Target, mannose-6-phosphate isomerase from Gammaproteobacteria (possibly a single domain): MKFITDVLPGECVILTPSLIHCQLQIVDLFDKAVVIFEYSPPAEGWTHESLCALDIPLERLQGANAYLGDAWVGSTEV

Starting antibody Fv: VH: QVQLQQSGAELVKPGASVKLSCKASGYTFTRYDMHWVKQRPGQGLEWIGEINAGNDGTNYNQIFEGKATLTVDKSSTTAYLQLSSLTSEDSAVYYCARLNMASLGFAYWGQGTSVTVSS VL: DIVMTQSPSSLTVTAGEKVTMTCKSSQSLYDSTYNINWLTWYQQIPGQPPKLLIYWASNRYSGVPDRFTGSGSGTDFTLTISSVQAEDLAVYYCQNDYSKPLTFGVGTKLELK

The site comprised target strand residues, including Val27, Val35, Tyr67 and Trp72, and loop residues, including Leu29 to Ala33, Gly69 and Asp70. Initially, the heavy chain met the region around Tyr67, Asp70 and Trp72, while the light chain touched Lys32 and Val35. Binder residues carry H: or L: and are numbered sequentially along each chain; target residues have no prefix. Every structure and binding outcome here came from prediction, not measurement. Each trial was compared with the reference, the best design up to that point.

Trial 1 combined H:N100L, H:L104S and L:Y34I, and gave a much poorer predicted binder. H:Asn100 had packed against Asp70, H:Leu104 had grazed Val35, and L:Tyr34 had hydrogen-bonded to the Val35 backbone. Isoleucine cannot make that side-chain bond, but the variant could not be placed reliably, leaving the cause uncertain.

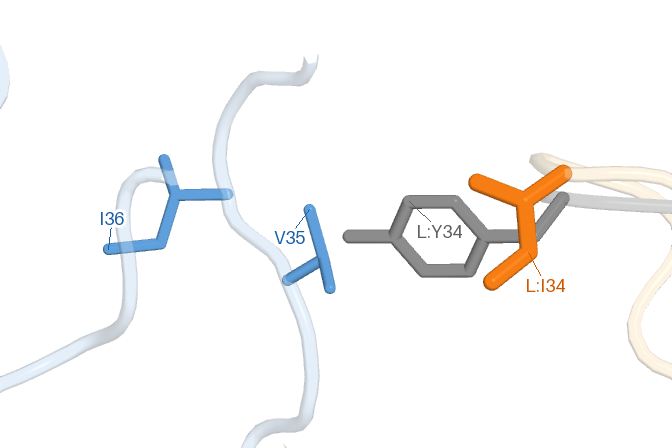
L:Y34I overlaid on the reference pose near Val35 and Ile36, with the old side chain gray, the new one orange and target residues blue. These views use one predicted model apiece and draw its polar contacts as dashes; the text follows the consensus of the predictions, so the two can differ.

Trial 2 introduced H:D33V and L:K100L, and the modelled interaction got stronger. H:Val33 packed against Leu29, where aspartate had made no steady contact. L:Leu100 kept the contact with Lys32 and added Asp31, plausibly relieving repulsion between lysines. H:Asn59 gained a hydrogen bond to the Phe30 backbone and L:Trp38 met Lys32, although H:Glu50 came near the like-charged Asp31. Both substitutions entered the reference.

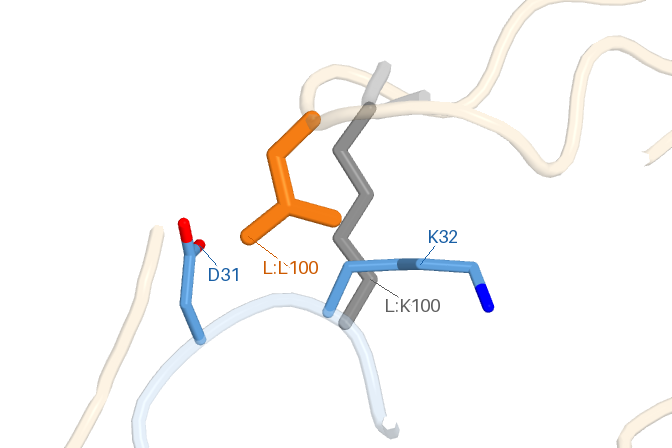
L:K100L beside Asp31 and Lys32.

With H:R31K and H:V33Y in trial 3, the modelled interface deteriorated sharply. H:Lys31 preserved the backbone hydrogen bond to Tyr67 and the packing against Trp72. H:Tyr33 lay against Lys32 instead of Leu29, suggesting that the ring was too large for the valine's place. H:Asn52 gained a hydrogen bond to the Leu29 backbone, but the bond from H:Asn59 to Phe30 was lost.

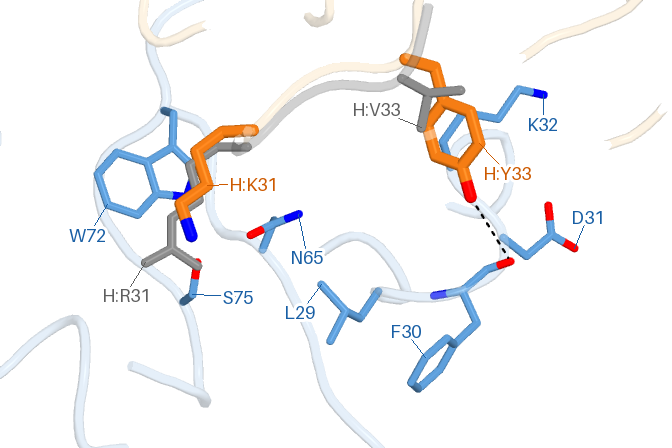
H:R31K and H:V33Y with Leu29, Phe30, Lys32 and Trp72.

In trial 4, H:R31E, H:Y108W and L:Y34F were together expected to hurt binding greatly. H:Glu31 retained the arginine's contacts despite the reversed charge. H:Trp108 still touched Asp70 without hydrogen-bonding to it, and L:Phe34 packed along Val35 to Glu38 without the bond to the Val35 backbone. Loss of the tyrosine hydroxyls may have outweighed that packing.

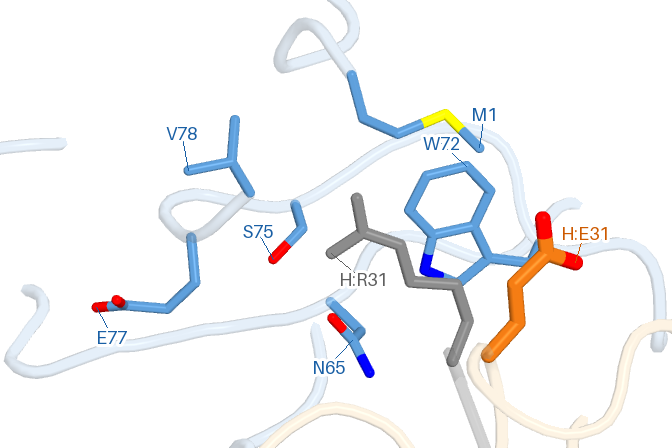
H:R31E with Asn65, Trp72, Ser75 and Glu77.

Trial 5 made H:Y32F, H:N59S and L:L100R, and the modelled interaction got weaker. H:Phe32 still packed against Tyr67 and Trp72 but lacked the tyrosine's hydrogen bonds to the Asp70 and Trp72 backbone. H:Ser59 lost the bond to Phe30, and L:Arg100 only brushed Lys32 and Ala33. Any of these losses could have contributed.

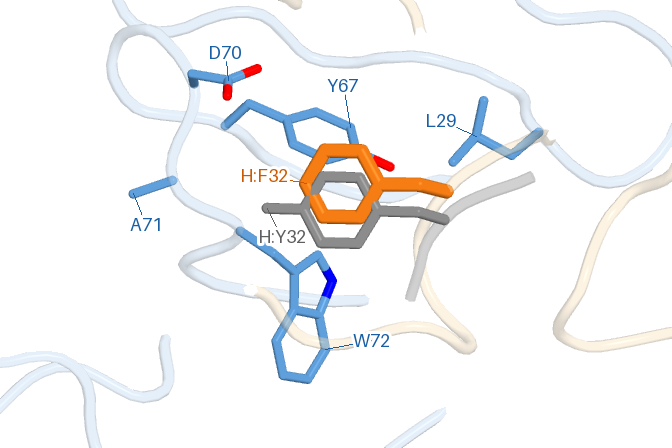
H:Y32F with Tyr67, Asp70 and Trp72.

H:Y32T and H:N59L, in trial 6, yielded a far poorer predicted binder. No dependable binding pose emerged. Threonine was probably too short to replace the H:Tyr32 ring and hydroxyl, and a leucine side chain could not reproduce the H:Asn59 hydrogen bond to Phe30.

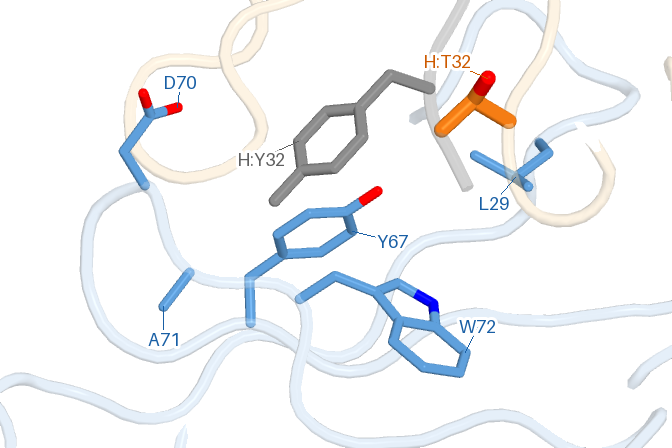
H:Y32T with Tyr67, Asp70 and Trp72.

Trial 7 paired H:L104H with H:Y108R, and the modelled interface deteriorated severely. The variant's placement was uncertain. Histidine brought polarity to a position that had packed against nonpolar Ala33 and Val35, while arginine, though complementary in charge to Asp70, may not have reproduced the fit of H:Tyr108.

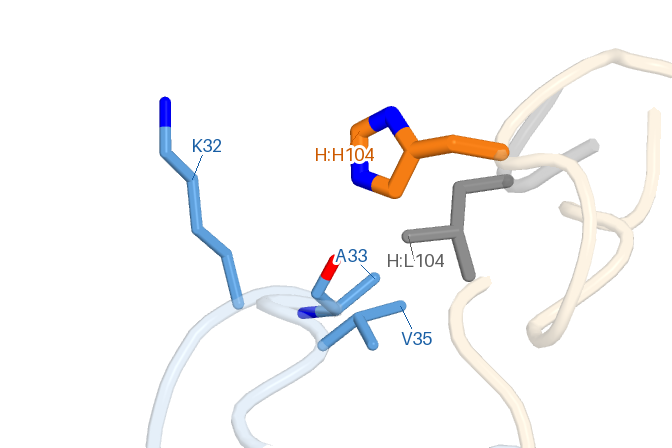
H:L104H near Lys32, Ala33 and Val35.

Under H:L104F, L:W38D and L:Y98E in trial 8, the modelled interface improved. H:Phe104 kept Ala33 and Val35 and also reached Val27, apparently covering more of this hydrophobic patch. L:Asp38 gave up the tryptophan's packing against Lys32, L:Glu98 merely grazed Lys32 as tyrosine had, and L:Tyr34 lost some packing. The added negative charge may have suited Lys32, but no salt bridge appeared. All three were carried into the reference, their separate contributions unresolved.

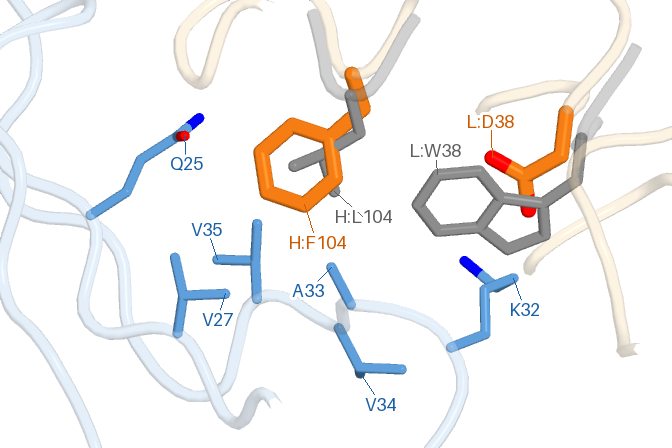
H:L104F and L:W38D with Val27, Lys32, Ala33 and Val35.

Trial 9 applied H:R98E, H:N100T and L:L102F, a set expected to hurt binding badly. The complex had no trustworthy pose. H:Arg98 had formed a salt bridge with Asp70, which glutamate would probably repel. H:Asn100 had also touched Asp70, whereas L:Leu102 had only skimmed Lys32.

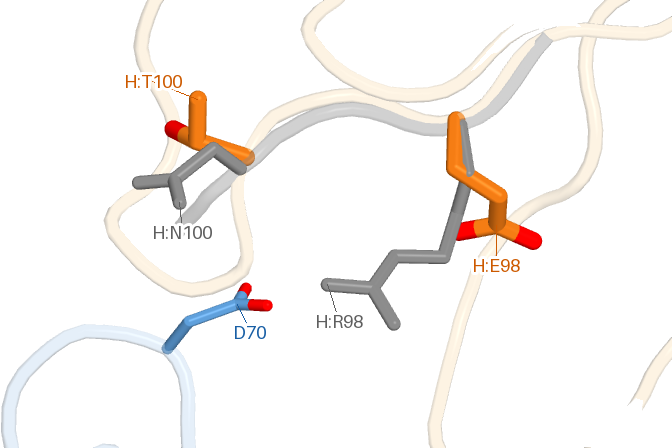
H:N100T and H:R98E overlaid on the reference pose beside Asp70.

For H:N55F and the reversion L:E98Y in trial 10, the modelled interaction got much weaker. No reliable pose was found. H:Asn55 had made no steady contact and L:Glu98 only a marginal one with Lys32, so the contacts did not explain the decline.

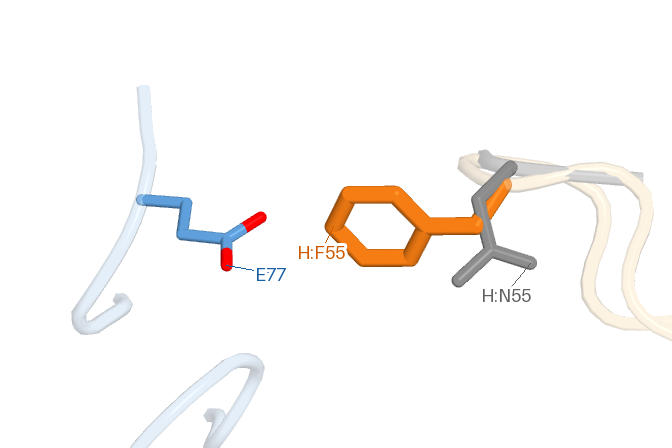
H:N55F overlaid on the reference pose, with Glu77.

Trial 11 joined H:N55F to the reversion L:D38W and produced a poorer predicted binder. Where neither old residue had made steady contact, H:Phe55 just brushed Phe30 and L:Trp38 just brushed Lys32. Both rings may have remained largely exposed. As in trial 10, the phenylalanine's effect could not be separated from the removal of an acidic residue.

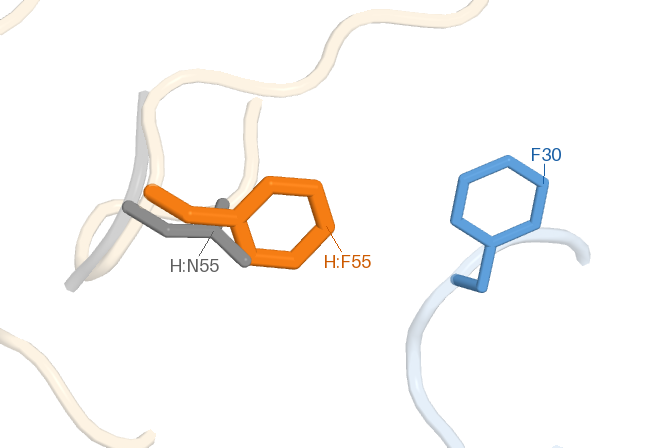
H:N55F near Phe30.

In trial 12, H:Y32R and L:L100H caused the modelled interface to deteriorate steeply. The binder could not be positioned with confidence. Arginine presumably could not match the combined ring packing and backbone hydrogen bonding of H:Tyr32, and histidine may have fitted Asp31 and Lys32 less well than leucine.

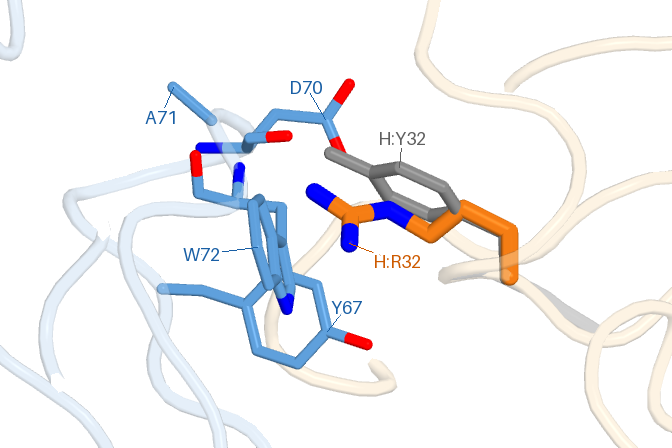
H:Y32R overlaid on the reference pose near Tyr67, Asp70 and Trp72.

Trial 13 carried H:N59R and H:R98T, which were expected to hurt binding substantially. The pose was again unresolved. Threonine removed the charge that had paired with Asp70, and arginine was perhaps too long to keep the H:Asn59 bond to the Phe30 backbone.

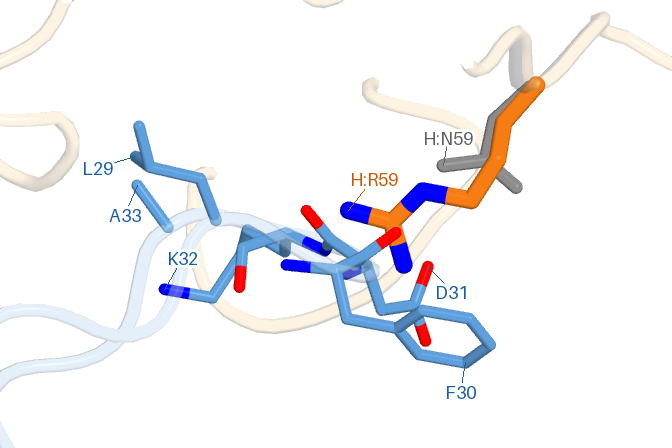
H:N59R overlaid on the reference pose near Leu29 to Ala33.

With H:F104W and the reversion L:L100K in trial 14, the modelled interaction weakened. H:Trp104 kept Val27, Ala33 and Val35 and added a hydrogen bond to Gln25, but L:Lys100 only grazed Lys32. The binder shifted, separating H:Val33 from Leu29 and H:Asn59 from Phe30. Either the larger ring or the restored positive charge could have displaced it.

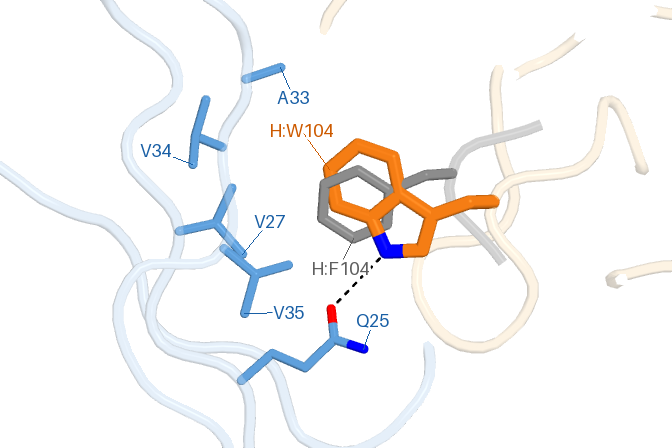
H:F104W with Gln25, Val27, Ala33 and Val35.

Trial 15 brought together H:R98G, H:Y108R and L:L100P, giving a much poorer predicted binder. No credible pose remained. The substitutions removed the side chains that had salt-bridged and hydrogen-bonded to Asp70, and the new arginine apparently did not compensate. Proline may also have distorted the loop facing Asp31 and Lys32.

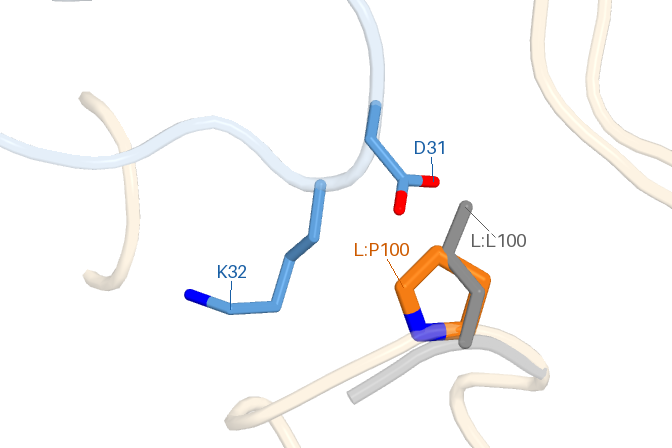
L:L100P overlaid on the reference pose beside Asp31 and Lys32.

The best design overall was that of trial 8, carrying H:D33V, H:L104F, L:W38D, L:Y98E and L:K100L. It was a far better predicted binder than the start, with a moderately confident interface.

Its sequence: VH: QVQLQQSGAELVKPGASVKLSCKASGYTFTRYVMHWVKQRPGQGLEWIGEINAGNDGTNYNQIFEGKATLTVDKSSTTAYLQLSSLTSEDSAVYYCARLNMASFGFAYWGQGTSVTVSS VL: DIVMTQSPSSLTVTAGEKVTMTCKSSQSLYDSTYNINDLTWYQQIPGQPPKLLIYWASNRYSGVPDRFTGSGSGTDFTLTISSVQAEDLAVYYCQNDESLPLTFGVGTKLELK

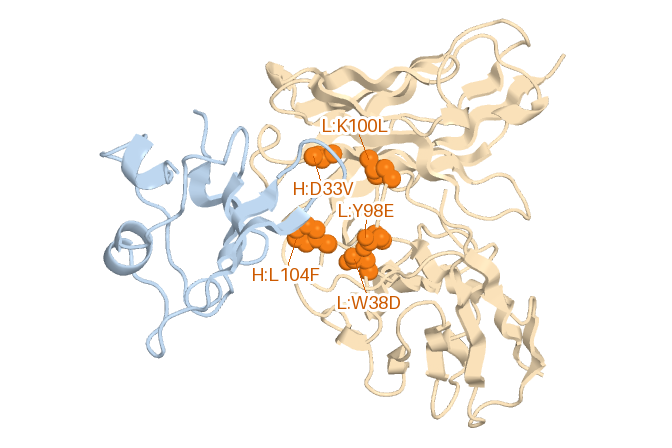
The final complex, with the target pale blue, the binder pale orange and side chains that differ from the start as orange spheres.

The predictions favored a binder that surrounded Asp70, with a salt bridge from H:Arg98, a hydrogen bond from H:Tyr108, packing from H:Asn100 and a backbone bond from H:Met101, whose side chain lay against Val27 and Tyr67. They also favored side chains able to hydrogen-bond to the target backbone: H:Tyr32, which additionally packed against Tyr67 and Trp72 near H:Arg31; H:Asn59 at Phe30; and L:Tyr34 at Val35 and Ile36.

Nonpolar contacts were best served in the models by compact H:Val33 against Leu29, aromatic H:Phe104 over Val27, Ala33 and Val35, and uncharged L:Leu100 against Asp31 and Lys32. Acidic L:Asp38 and L:Glu98 accompanied the best design without a clear contact role.

Since every substitution came with others, these preferences remained inferences. The predictions argued against replacing the partners of Asp70, losing the interface tyrosine hydroxyls, placing large rings at H:33 or H:55, putting serine or histidine at H:104, and setting a positive charge at L:100 beside Lys32.